Target, a DUF2520 domain-containing protein from Mycobacteriales: RWLPDTPVVPPPDVAAGAELLLLAVPDSELAGLVSGLAATSSVRPGTIVVHTSGANGVGILEPLTQDGCIPLAIHPAMTFTGSDEDISRLPDTCFGITAADEVGYAIGQSLVLEMGGEPFCVREEARVLYHAALAHAGNHLVTVLADALEALRAALRGSELLGQQSVDDHPGGIAERIV

Starting binder, a 126-residue nanobody: QVQLVESGGGLVQAGGSLRLSCAVSGRTYGISAVGWFRQAPGKEREFVATIGWILGNTLYADSVKGRFTISRDTAKNMVFLQMNSLKIEDTALYYCAVAEGVSRDRLRKPDSWDYWGQGTQVTVSS

A model of the two together, with the target as the first chain:
């Protein structure tokens, strides 16, 4: 080190006078990480603590909340248009926010908006249902598409030359383009 | 409520510099961005620059990019606009504003902002 009078540039602020700690770990490791941080007093009071689990609200952060941290659960969900549009029309990432109170929610909303996401509220008691709904949609979307493709292929099977004809516009791809 | 007090305006020669300040006070949780807008006589209020309240991400109008720098002193809840290489067309009434719950893609639109200061006049002479 050879810089005797180098000016100290402070880090960019994350929040007005508060630190931000992001816990982006697998669900199975989250509780242990929280307990470890609390046991070592590694997180200062007033720190905004965010985890990204879909299945958990802020209750899992209780050991840190007791030390004066502001807990947030912010889950990146698939962008949802709410319409009949296909997957290619998923414009923005939606983030499910759970907070302990109105102040926490306002902070979480501002964070998501600054990142360019779209925030929505998920209450603590709804986290299990929220997670189950996303798992249900993900599991069944693939099944529905596969079933539709199989049925369309069966309906088209009488055209024995589809996969062997070079004159077709979309041989072998017609069912996939419809679905 | 949120209160905004601008300062630092004045008369400056073309090519000169000026630094505007905005003191943000009152309830500051829920603020997503602080920004600067300007309005020349007979024109609509136009976006100049914003800084995100939590992450500090910045956004600039093309007309000022490279000449203006928005920054913030978090200990004092102050937001600054450093204006360099000023041009006559930068003459305007400059407003500090606060946005609450406004997405990043709407920050360029004045009607998306919730609280406004009274403005500070910047006059650039040739």
């Amino acid at each position: 080190r050879w810089l005797p009078d180098t000016p100290v540039v402070p880090p960019p602020d994350v929040a007005a006078g508060a630190e931000l700690l992001l816990l982006a770990v697998p669900d199975s490791e989250l509780a242990g990480l929280v307990s470890g941080l609390a046991a070592t007093s590694s997180v200062r009071p007033g720190t905004i603590v965010v985890h990204t689990s879909g299945a958990n609200g802020v209750g899992i952060l209780e050991p840190l909340t007791q030390d004066g941290c502001i807990p947030l659960a912010i889950h990146p969900a698939m962008t949802f248009t709410g319409s009949d549009e296909d997957i290619s029309r998923l414009p923005d990432t939606c983030f499910g926010i759970t907070a302990a109170d109105e102040v926490g929610y306002a902070i979480g909303q501002s964070l998501v908006l600054e990142m360019g996401g779209e925030p929505f509220c998920v209450r603590e008691e709804a986290r299990v249902l929220y997670h189950a709904a996303l798992a249900h949609a993900g599991n069944h979307l693939v099944t529905v598409l596969a079933d539709a493709l199989e049925a369309l292929r069966a309906a088209l099977r009488g055209s024995e030359l589809l996969g062997q004809q070079s004159v077709d516009d979309h041989p072998g791809g017609i069912a996939e383009r419809i679905v | 409520q949120v209160q905004l007090v601008e300062s630092g305006g004045g008369l400056v020669q073309a090519g000169g510099s000026l630094r505007l300040s905005c003191a943000v006070s009152g309830r500051t949780y829920g603020i997503s961005a602080v920004g600067w807008f300007r309005q020349a006589p007979g024109k609509e209020r136009e976006f100049v620059a914003t800084i995100g309240w939590i992450l500090g991400n910045t956004l600039y109008a093309d007309s000022v990019k490279g000449r203006f720098t928005i920054s913030r002193d978090t200990a004092k809840n102050m937001v600054f606009l450093q204006m360099n290489s000023l041009k006559i067309e930068d003459t305007a009434l400059y407003y500090c504003a606060v946005a609450e719950g406004v997405s990043r893609d709407r920050l360029r639109k004045p009607d998306s902002w919730d609280y406004w200061g009274q403005g500070t006049q910047v006059t650039v002479s040739s």

The site lay mainly along a helical stretch of the target comprising V103, A106, I107, S110, L111, L113, E114 and M115, with L20 in a strand and G116 in a loop. Residues are numbered sequentially along each chain, not by an antibody scheme. All structures and effects described here were computed for the modelled interface, and none was measured. Each candidate carried one edit and was compared with the baseline, the best design up to that point.

The first candidate carried N57T in CDR2, where the asparagine hydrogen-bonded to target E114 through the backbone. Computed binding went up, and this design became the baseline. T57 kept that bond, added a side-chain hydrogen bond to E114 and rested against it. A short hydroxyl-bearing side chain probably suited the glutamate's carboxylate.

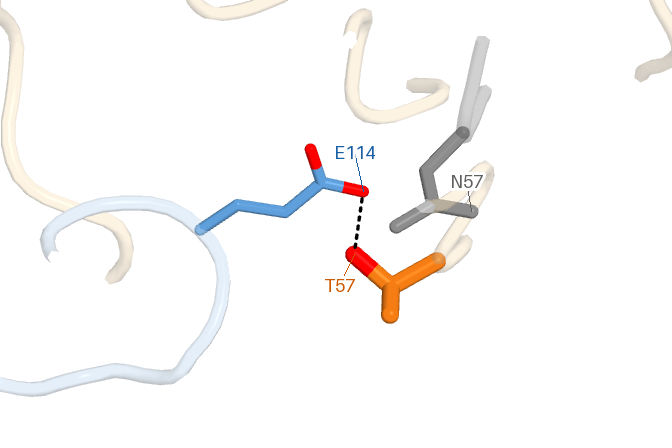
N57T beside target E114, with the old side chain in gray, the new one in orange and target residues in blue. Only one of the repeated predictions is pictured each time, with dashes for its possible hydrogen bonds; the text follows the consensus of the predictions, so the two can differ.

I31G removed a CDR1 side chain at a position whose backbone hydrogen-bonded to target S110. The edit was predicted to weaken binding and was dropped. The candidate could not be placed reliably on the target, perhaps because glycine loosened a loop that isoleucine had helped to shape.

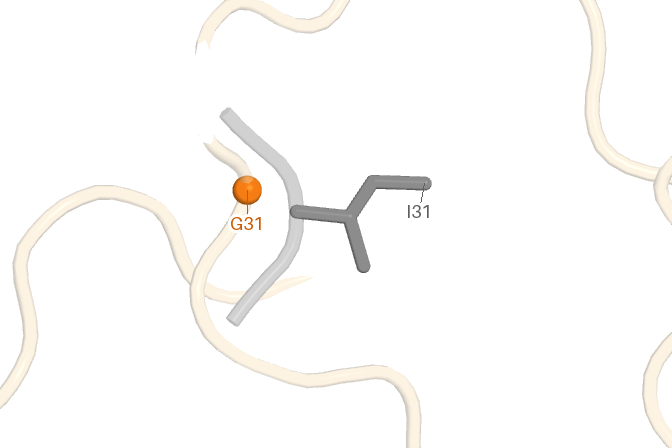
I31G, with no target residue near enough to be drawn.

In CDR3, G101M replaced a glycine that only grazed target Q109 and L113. Computed binding went down. The methionine reached target A106 and Q109, but the nanobody moved, separating its Y29 from A106 and its S32 from target S110. The added bulk seemed to cost more than it supplied.

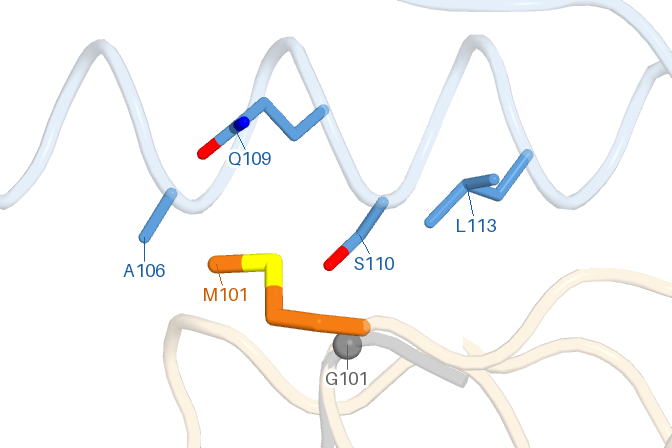
G101M with target A106, Q109, S110 and L113.

I31F put an aromatic ring in place of the isoleucine whose backbone bonded to target S110. This was expected to reduce affinity. The bond survived, so the contacts did not explain the decline. Together with the glycine result, it suggested that isoleucine's size and shape suited the loop.

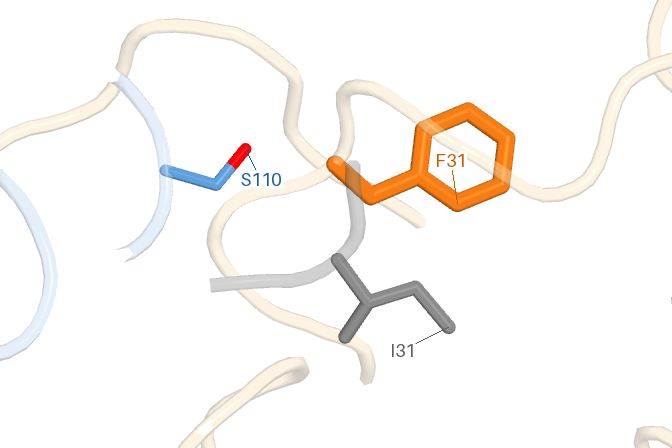
I31F next to target S110.

Y29R exchanged a CDR1 tyrosine that lay against target V103 and A106. Computed binding fell sharply, and no dependable bound arrangement emerged. Those small nonpolar residues were presumably better covered by a ring than by a flexible, charged side chain.

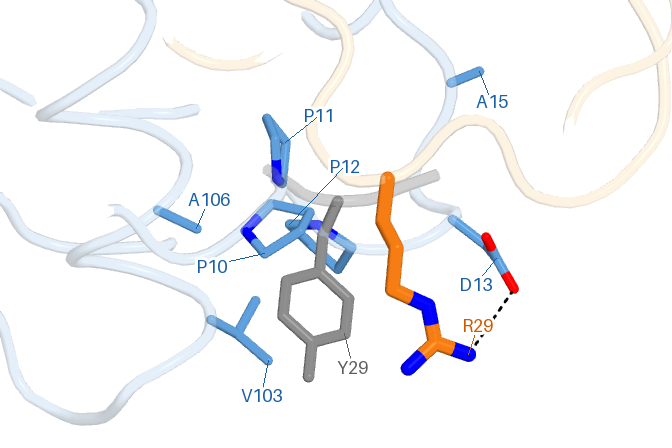
Y29R with target P10 to D13, A15, V103 and A106.

The neighboring edit T28F replaced a threonine in contact with target D13. Computed binding was essentially unchanged, and the threonine stayed. The phenylalanine touched target V14 instead, apparently trading one peripheral contact for another of similar value.

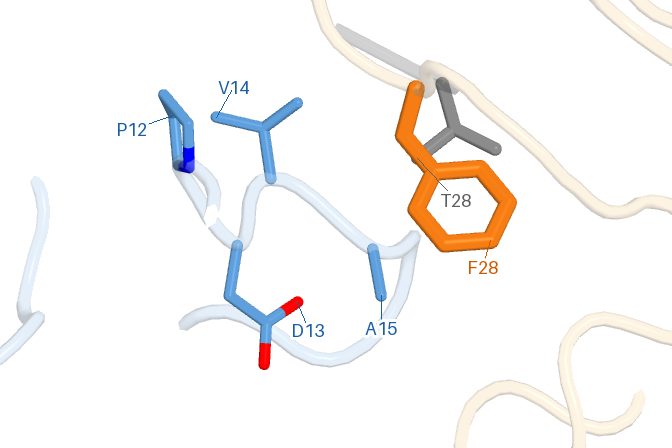
T28F near target P12, D13, V14 and A15.

T57S removed the methyl group from the threonine that hydrogen-bonded to target E114 and leaned against it. No appreciable change in affinity was predicted, and T57 was retained. Serine preserved the hydrogen bonding without the packing, which pointed to the hydroxyl as the useful feature.

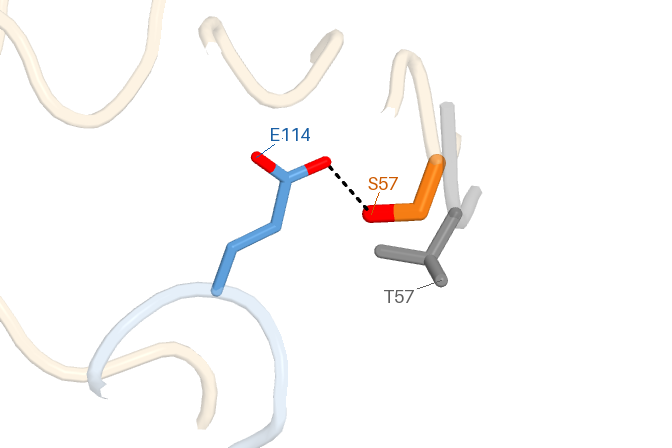
T57S beside target E114.

S32V altered a CDR1 serine that sat against target S110. The edit was predicted to strengthen binding and joined N57T in the baseline. Valine contacted target S110, L113 and E114. The nanobody also repositioned, losing the hydrogen bonds from its I31 to S110 and from its T57 to E114. Broader nonpolar contact with the helix likely outweighed those losses.

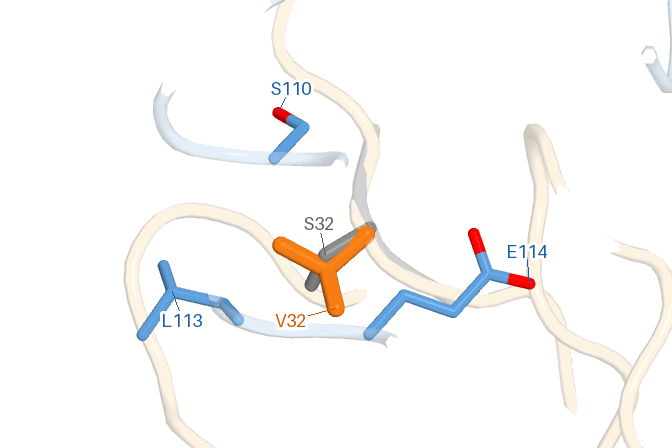
S32V with target S110, L113 and E114.

I54D introduced an acid into CDR2, where isoleucine nestled against target S110 and L111 and made a backbone hydrogen bond to target E114. A large loss of affinity was expected. The backbone bond remained, but the packing disappeared and the aspartate lay near the like-charged E114. The binder shifted, and its G30 lost a backbone hydrogen bond to S110. Repulsion and lost hydrophobic contact probably both contributed.

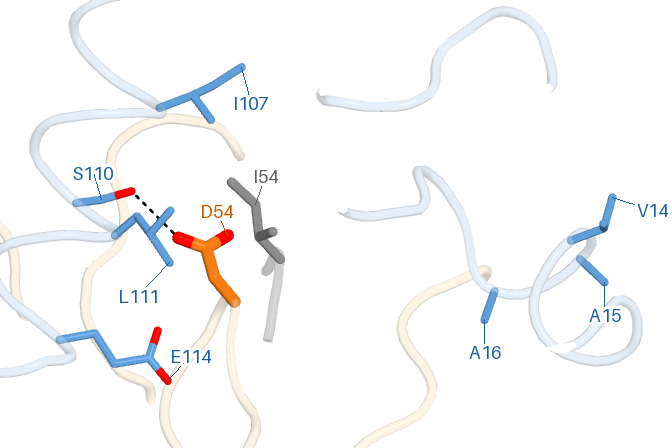
I54D with target V14 to A16, I107, S110, L111 and E114.

L55D made the equivalent change at the adjacent leucine, which contacted target L111 and E114 and bonded to the latter through the backbone. Computed binding dropped steeply, and the complex could not be modelled with confidence. An aspartate here would plausibly leave L111 without a nonpolar partner while repelling E114.

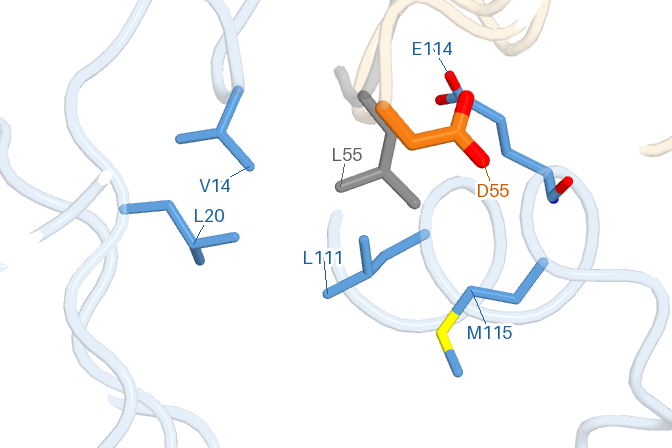
L55D overlaid on the baseline pose, with target V14, L20, L111, E114 and M115.

I54W enlarged the residue that touched target S110 and L111 and bonded to target E114. Computed binding held about level, so isoleucine was kept. Tryptophan maintained those interactions and extended to target I48 and I107. The position appeared to want hydrophobic character and to tolerate extra bulk without rewarding it.

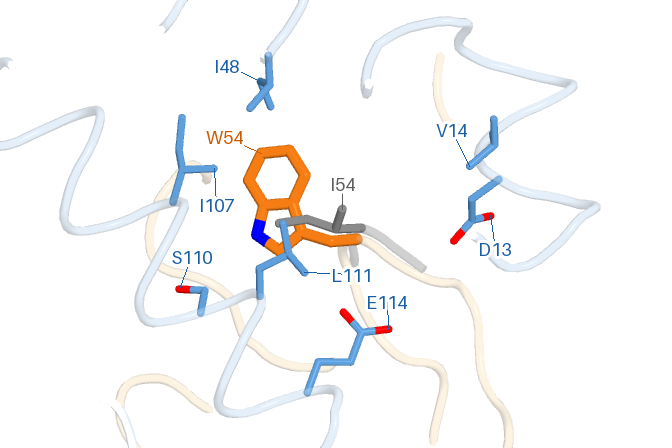
I54W with target D13, V14, I48, I107, S110, L111 and E114.

W53M replaced a CDR2 tryptophan whose backbone hydrogen-bonded to target E114. The edit was predicted to weaken binding. The methionine's backbone bonded to target S110 instead, and the nanobody settled differently. Its Y29 left target A106 and gained target E102, its V32 gained target A106 and Q109, and its G30 lost the bond to S110. The tryptophan may have held CDR2 in register with the helix.

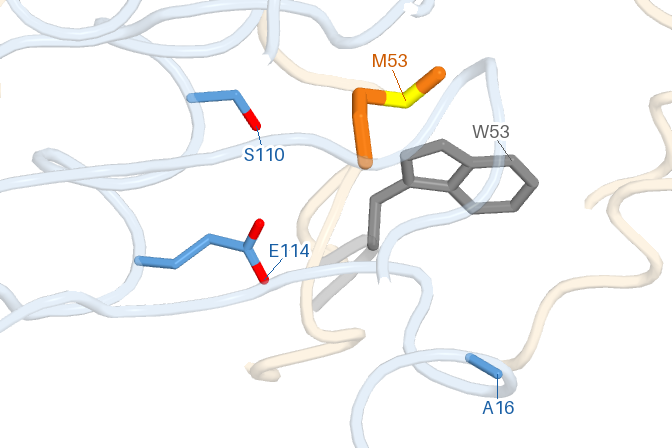
W53M with target A16, S110 and E114.

G52L added a side chain to a CDR2 glycine that made only marginal contact with target E114. Computed binding went down markedly, and the model gave no trustworthy placement. There may have been no room for a side chain, or the loop may have needed a backbone conformation that glycine adopts easily.

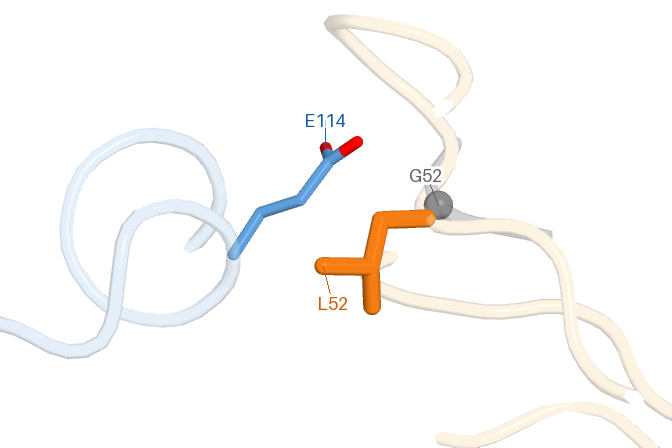
G52L superimposed on the baseline pose, near target E114.

R104W changed a CDR3 arginine that only brushed target L113, E114 and G116. It was expected to enhance affinity and was carried forward with N57T and S32V. W104 lay against E114 and formed a hydrogen bond between its own backbone and that of L113. The hydrogen bonds from binder I31 to target S110 and from binder T57 to E114 also returned. The broad ring probably seated CDR3 at the helix end better than arginine had, despite the arginine's charge being opposite to that of E114.

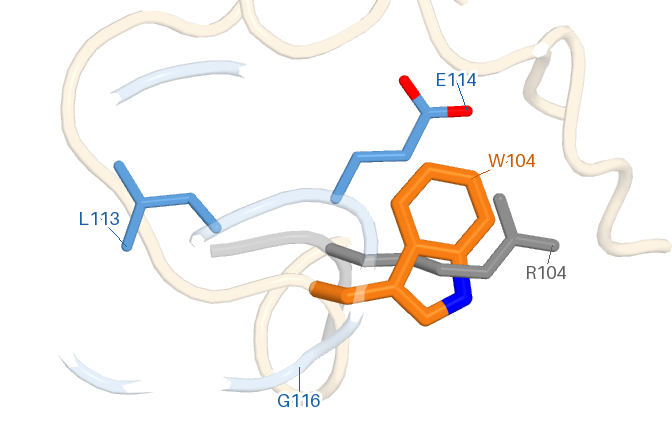
R104W with target L113, E114 and G116.

D105N neutralized a CDR3 aspartate that had no consistent contact with the target. Computed binding scarcely moved, and the edit was not adopted. The asparagine only skimmed target P91, consistent with a position at the edge of the interface.

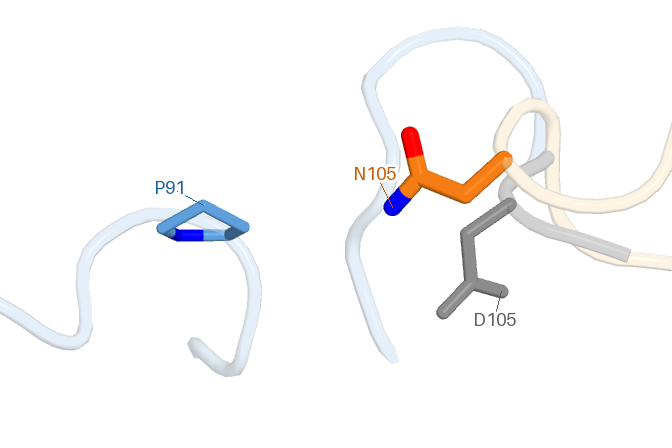
D105N near target P91.

G52D placed an acid at the glycine lying just within reach of target E114. The edit was predicted to weaken binding severely, and the bound position was again uncertain. Repulsion from E114 may have contributed, but uncharged leucine had fared similarly, making the loss of glycine the simpler explanation.

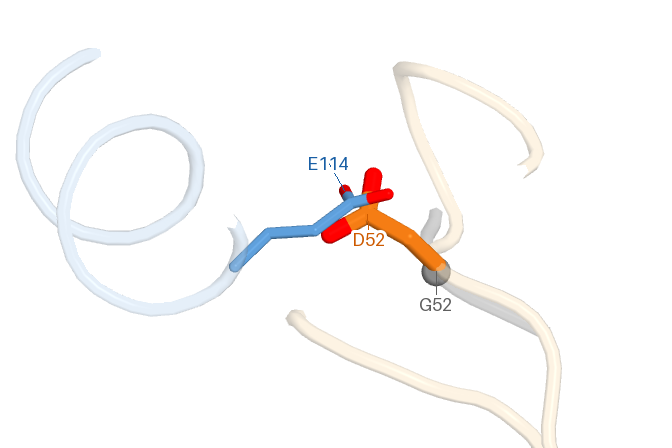
G52D overlaid on the baseline pose, near target E114.

Y29R was tried again, now alongside V32 and W104, with the tyrosine still covering target V103 and A106. Computed binding went down, though less steeply than before. This time a bound arrangement was obtained, in which arginine kept contact with V103 but not A106. The tyrosine ring again seemed the better match for this patch.

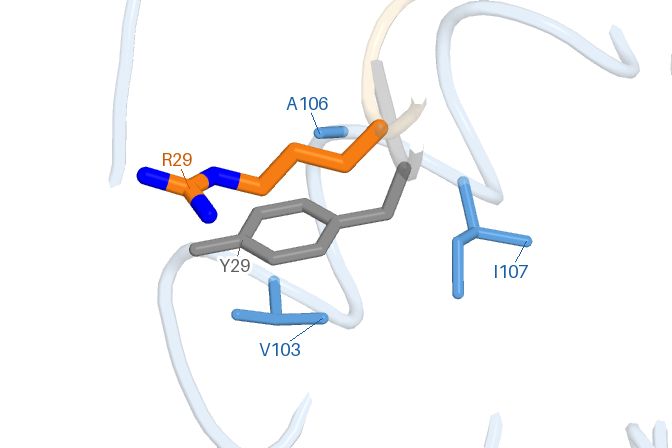
Y29R with target V103, A106 and I107.

The best design overall combined S32V, N57T and R104W. It was predicted to bind far more strongly than the starting nanobody, with moderate confidence in the modelled interface.

Final sequence: QVQLVESGGGLVQAGGSLRLSCAVSGRTYGIVAVGWFRQAPGKEREFVATIGWILGTTLYADSVKGRFTISRDTAKNMVFLQMNSLKIEDTALYYCAVAEGVSWDRLRKPDSWDYWGQGTQVTVSS

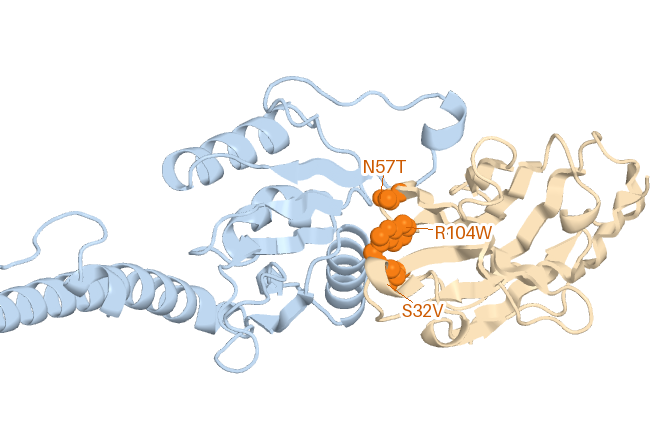
The whole final complex, with the target in pale blue, the binder in pale orange and the side chains that differ from the start as orange spheres.

The predictions favored a binder that combined hydrogen bonds to the target helix with nonpolar cover along it. Target E114 was the hub, engaged by backbone hydrogen bonds from binder positions 53 to 57 and by a hydroxyl at 57, where threonine and serine served about equally. Target S110 bonded to the backbone of binder G30 and I31. Around these anchors, the preferred binder side chains were tyrosine at 29 over target V103 and A106, valine at 32 against target S110, L113 and E114, hydrophobic residues at 54 and 55 against target L111, and tryptophan at 104 by the helix end.

The predictions also favored keeping binder I31, G52, W53 and G101, although their side chains, where present, made little direct contact. The changes most clearly disfavored were acids at 54 or 55 near target E114, either side chain tried at 52, and arginine at 29. Extra bulk at 28 or 54 and removal of the charge at 105 brought no clear computed benefit.